# Shaping a minibinder against a Trichostrongylidae galectin

Target, a galectin from Trichostrongylidae: MHTYAKPGTPFVFPFHEQLTSNCKIDVHGEVCTPEMRFFVDILSGPHSLLNVEFRFGNERIICLQSCSSDIDSNEIIEVTNPLQAGMKFHLNIVVRLNYYHVRLNGYTVALFPHRYPPSLAQCLAVSKYVRIYSVNVEGFQNMKDDVSTERSASSSGQDLLF

Starting binder: MNEEIVEKIFKDMIEKIKKGEFKDVFKNEEEREKYIKILKEHKEEIIELLNKNLKGVLEKLLESGELDKKEVAIFNGLLVVFIREIQIEKEEKK

Every structure and binding outcome here comes from prediction, not measurement.

## The binder's first helix and the loop after it

Round 1 builds a variant from the starting binder with D to I at position 12 and D to H at position 24. It is predicted to be much the stronger binder. Neither aspartate has a steady target contact, nor does I12, and H24 only grazes target P46, so the contacts do not explain the gain. This variant becomes the current lead.

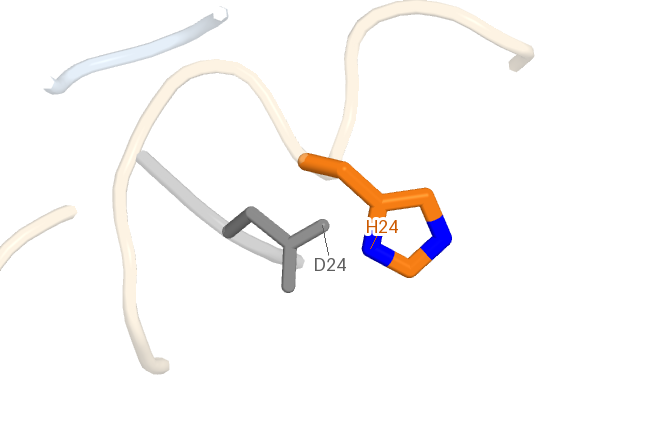
D to H at position 24, with the old binder overlaid on the new pose, the old side chain gray and the new orange; target residues, otherwise blue, are too distant to appear. Dashes in these pictures mark polar contacts in a single prediction; a bond that most other predictions lack is treated as absent in the text.

## The fourth helix and its surroundings

Round 2 makes I to D at position 12, R to K at position 84 and E to T at position 85. Set against the current lead, this is a weaker predicted binder. Position 12 still lacks steady contacts, and K84 keeps the packing on target F39 and salt bridge to D41. T85 touches only target K128, giving up F39, S127 and a backbone hydrogen bond. Threonine may be too short, though undoing an earlier mutation could also matter.

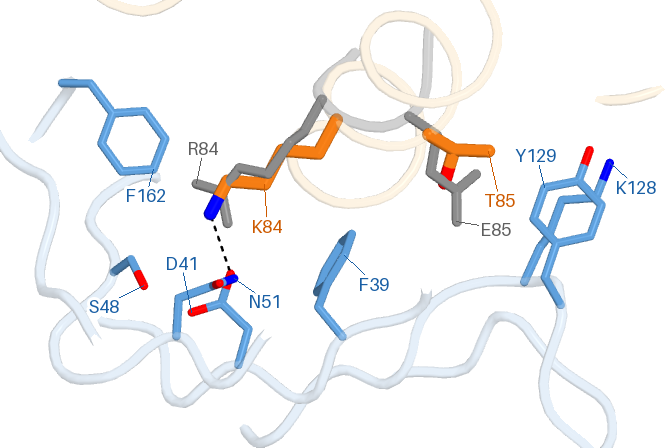
R to K at position 84 and E to T at position 85, near target F39, D41 and K128.

Round 3 combines L to F at position 49, K to E at position 70 and E to P at position 92. The predicted consequence is weakened binding. In a shifted pose, position 49 stays on target P10, while position 70 trades target P14 for a hydrogen bond to H16. P92 loses the salt bridge to target R37, and proline may also disturb the helix.

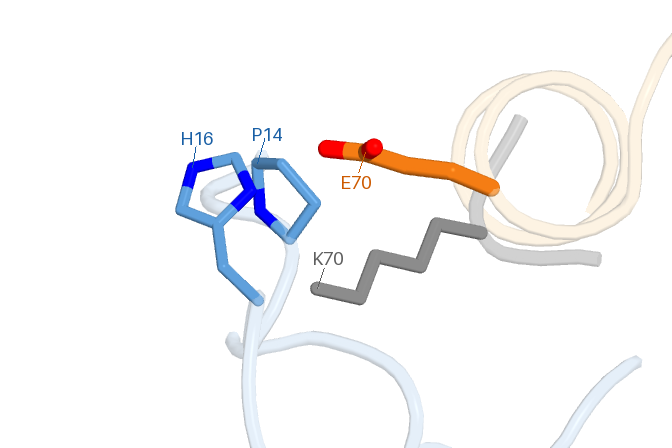
K to E at position 70, near target P14 and H16, with the old binder overlaid on the new pose.

In round 4, under V to W at position 81 and I to Y at position 88, the interface is expected to become much weaker. Both original residues rest on target F39, and I88 also meets target R37. The variant cannot be placed reliably, so crowding by the larger rings is only a guess.

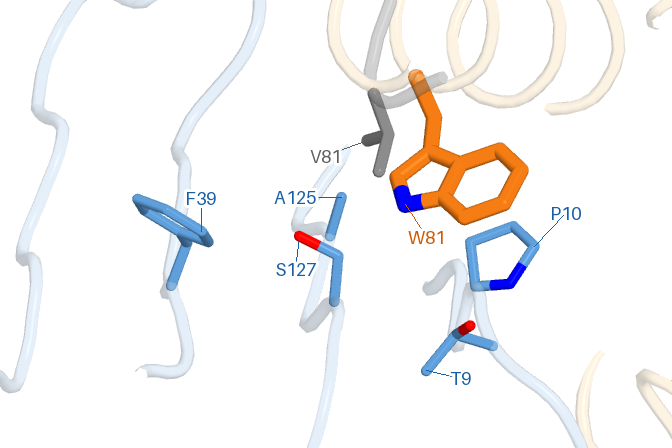
V to W at position 81, near target P10, F39 and A125.

Round 5 brings F to L at position 26, K to R at position 70 and I to V at position 88. Its modelled association is disfavored relative to the current lead. L26 loses a faint contact with target P46, R70 stays on target P14, and V88 adds target Y129 to R37 and F39. The pose shifts, separating binder V81 from target F39 and binder E92 from target R37, which may account for the loss.

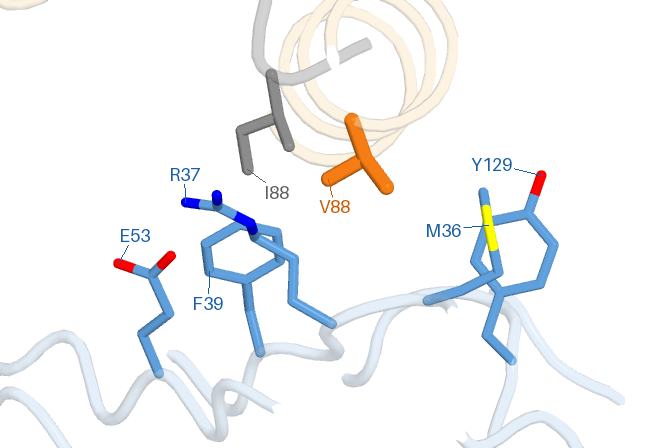
I to V at position 88, near target R37, F39 and Y129.

For round 6, with D to T at position 68 and E to I at position 85, we'd expect stronger binding than the current lead's. Position 68 has no steady contact either way. As the pose adjusts, I85 gives up the backbone hydrogen bond to target K128 but keeps packing against F39, S127 and K128, and adds P10. A nonpolar side chain plausibly suits those proline and phenylalanine rings. Both mutations carry forward.

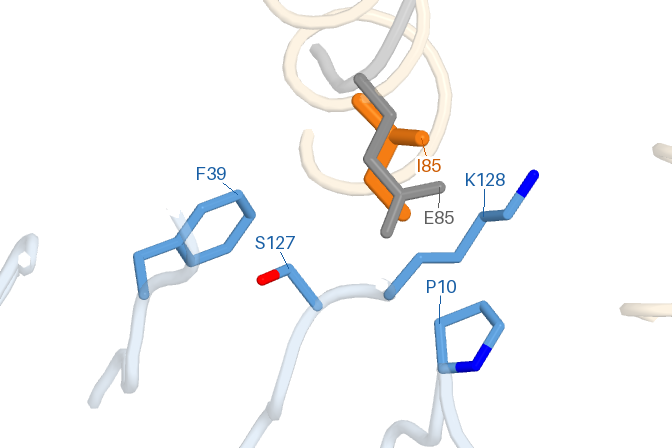
E to I at position 85, among target P10, F39, S127 and K128.

Round 7 builds on the current lead with A to G at position 73 and I to D at position 85. The variant is predicted to be the weaker binder. Position 73 still just brushes target G45 and Q122. D85 hydrogen-bonds to target S127 and keeps K128 but leaves P10 and F39, and the shifted pose takes binder V81 off F39 too. New hydrogen bonds apparently do not repay the lost packing, and glycine may loosen the helix.

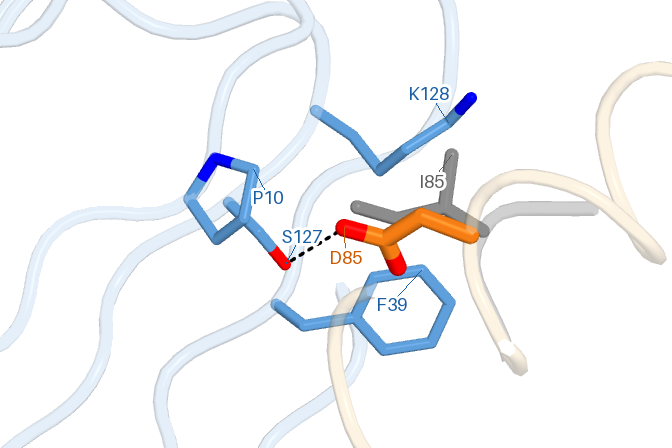
I to D at position 85, among target P10, F39, S127 and K128.

Round 8 makes K to H at position 70, I to F at position 88 and E to D at position 92. Against the current lead, this is a far weaker predicted binder. Position 70 remains marginal, F88 adds target E53, and D92 keeps target M36 and the R37 salt bridge while gaining a backbone hydrogen bond. The pose moves, but these contacts leave the drop unexplained.

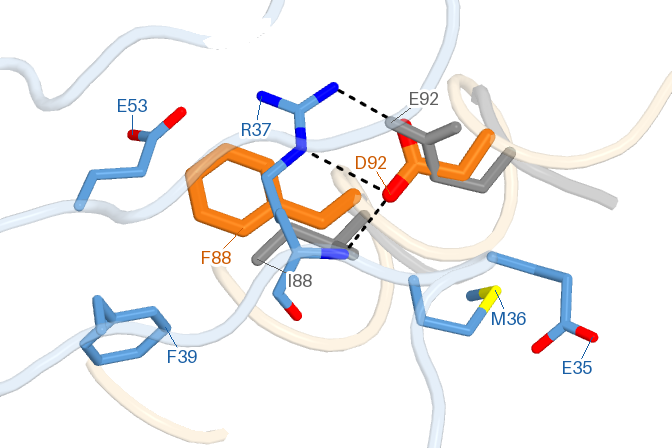
I to F at position 88 and E to D at position 92, near target M36, R37, F39 and E53.

Round 9 pairs E to K at position 66 with I to D at position 85. The computed consequence is greatly weakened binding. Position 66 has no steady contact before or after. Of isoleucine's four target partners, D85 retains only K128. The binder shifts, and its E45 loses a salt bridge to target K128. Aspartate again looks ill suited, although neither round isolates it.

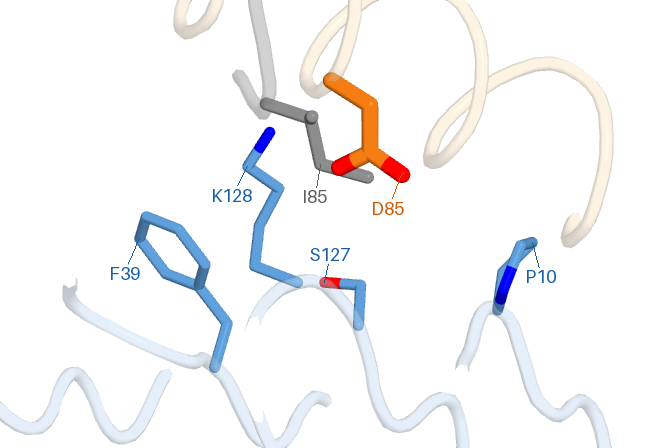
I to D at position 85, beside target P10, F39, S127 and K128.

## Around target P46 and F39

In round 10, under H to W at position 24 and N to Y at position 76, the modelled interface becomes much weaker. In the current lead, H24 lies against target P46 and H47 and hydrogen-bonds to S69 and D70. W24 packs more widely but forms neither bond. Y76 loses asparagine's hold on target G45 and P46, perhaps because its ring cannot fit so close to that loop.

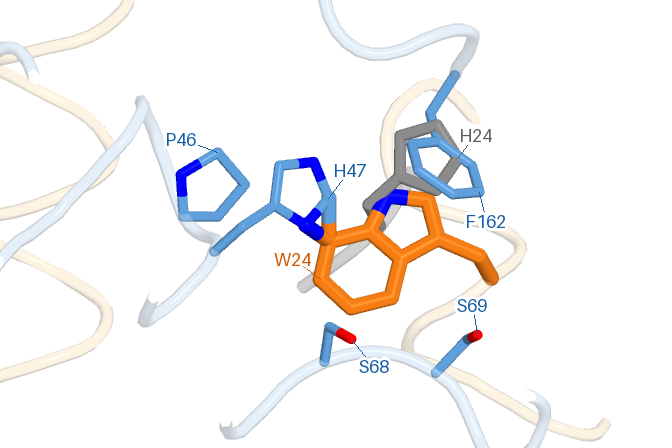
H to W at position 24, near target P46, H47 and S69, with the old binder overlaid on the new pose.

Round 11 brings E to K at position 63, N to S at position 76 and R to K at position 84. Its predicted association is favored over the current lead's. Position 63 makes no steady contact, S76 keeps target G45 and P46, and K84 keeps target F39 and the D41 salt bridge. The pose shifts, but these unchanged partners do not reveal which mutation helps. All three carry forward.

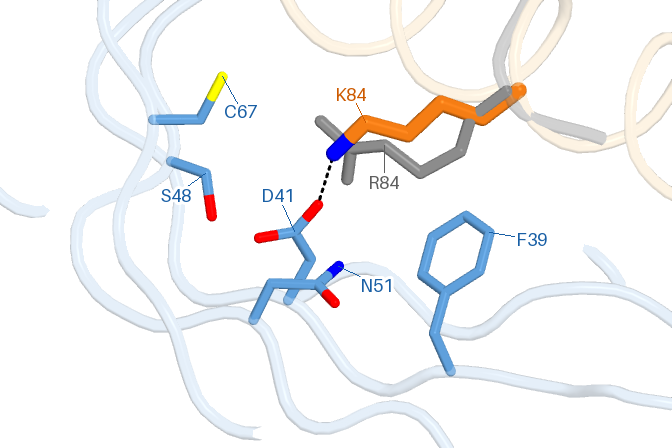
R to K at position 84, near target F39, D41 and S48.

For round 12, with V to I at position 81 and F to A at position 82, we'd expect far weaker binding than the current lead's. I81 keeps target F39 and adds L43 and A125, while position 82 has no steady target contact in either form. The extra bulk might crowd the interface, or losing phenylalanine might unsettle the binder's own fold.

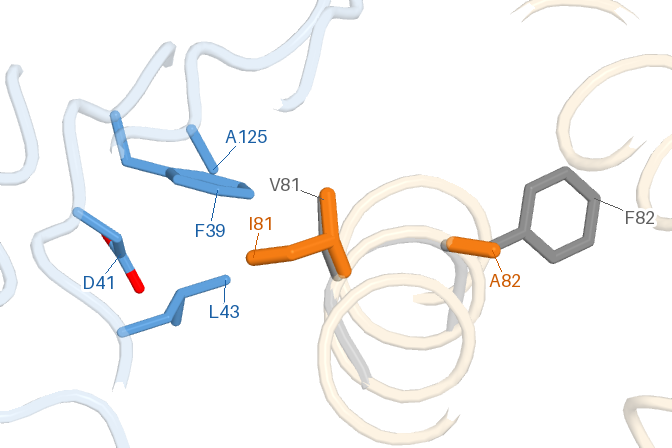
V to I at position 81 and F to A at position 82, with target F39, L43 and A125.

## The target's M36 loop and neighboring surfaces

Round 13 builds on the current lead with V to W at position 25, L to I at position 49 and E to W at position 92. It is predicted to be much the weaker binder. W25 swaps packing on target P46 for a hydrogen bond to its backbone and reaches S48 and C67, while I49 stays on target P10. W92 lies against target E35 and M36 but cannot form the R37 salt bridge. The shifted pose also parts binder I85 from target F39, and either loss could matter.

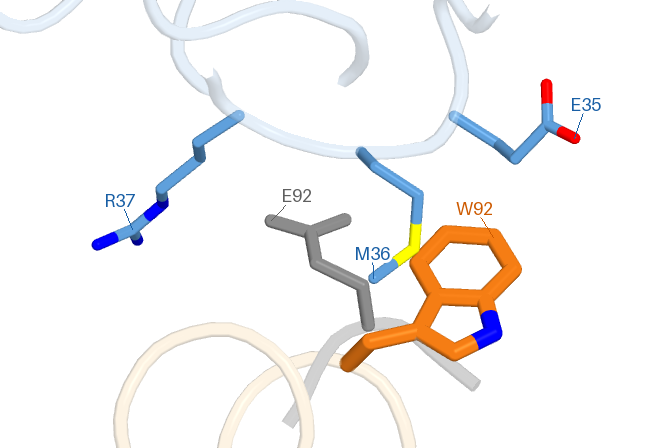
E to W at position 92, near target E35, M36 and R37.

Round 14 makes K to E at position 27, V to L at position 80 and E to W at position 92. Set against the current lead, this is a far weaker computed binder. L80 stays on target P46 as the pose shifts. E27 loses lysine's contact with target S69 and salt bridge to D72, and W92 again forfeits target R37. Losing both charge pairs is a likely cause.

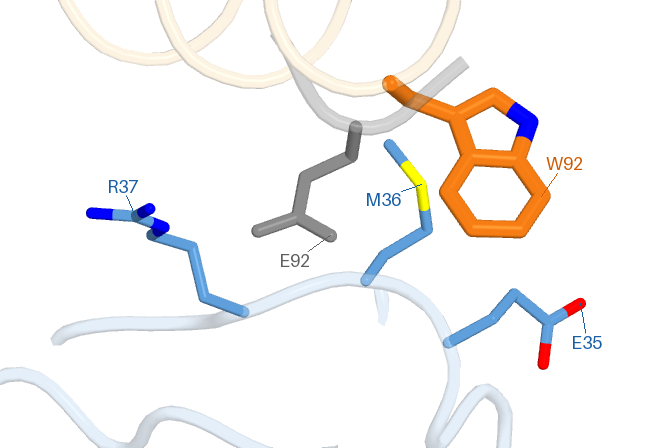
E to W at position 92, beside target E35, M36 and R37.

Round 15 combines G to D at position 77, V to D at position 81 and K to D at position 93. The predicted consequence is greatly weakened binding. The binder adopts a different pose, with position 77 moving from the fringe of target L43, G45 and P46 to P10. D81 leaves target F39, and D93 loses target M36 and Y129. Burying acids against a largely nonpolar surface is probably costly.

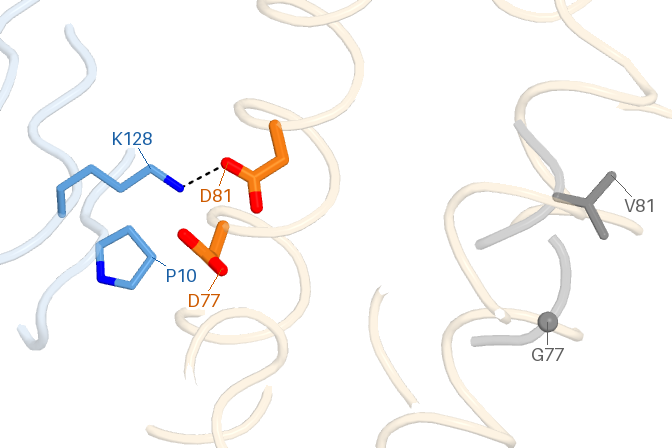
G to D at position 77 and V to D at position 81, with target P10 and K128 and the old binder overlaid on the new pose.

## The interface as a whole

The best design comes from round 11 and is predicted to bind far more strongly than the start. It carries the new residues I12, H24, K63, T68, S76, K84 and I85.

Final binder: MNEEIVEKIFKIMIEKIKKGEFKHVFKNEEEREKYIKILKEHKEEIIELLNKNLKGVLEKLLKSGELTKKEVAIFSGLLVVFIKIIQIEKEEKK

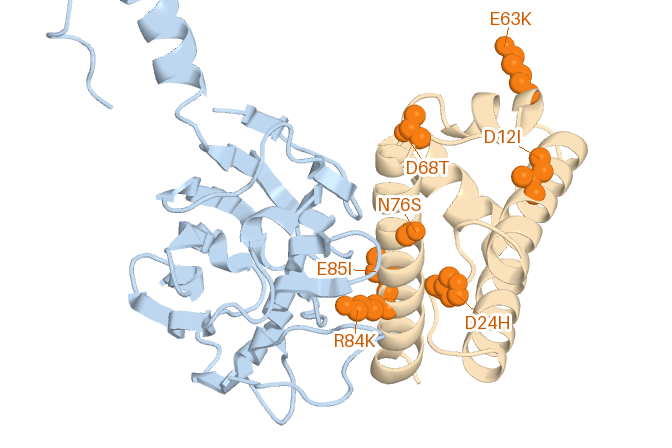
The final complex, with the target pale blue, the binder pale orange and mutated side chains as orange spheres.

The predictions favor a fourth helix that sets aliphatic side chains of moderate size, V81, I85 and I88, around target F39. Binder L49, I74 and L78 extend this nonpolar face over target P10, P14 and V12, and binder N53 hydrogen-bonds to the V12 backbone. Compact binder residues V25, S76 and V80 meet target P46.

They also favor complementary charges: binder K27 and K84 pair with target D72 and D41, binder E45 and E89 with target K128, and binder E91 and E92 with target R37. Binder K93 adds a hydrogen bond to target Y129.

Because mutations come in groups, blame for any one is tentative. The predictions argue against aspartate at binder positions 77, 81 and 85, aromatic rings at 76, 81 and 88, and replacing K27 or E92.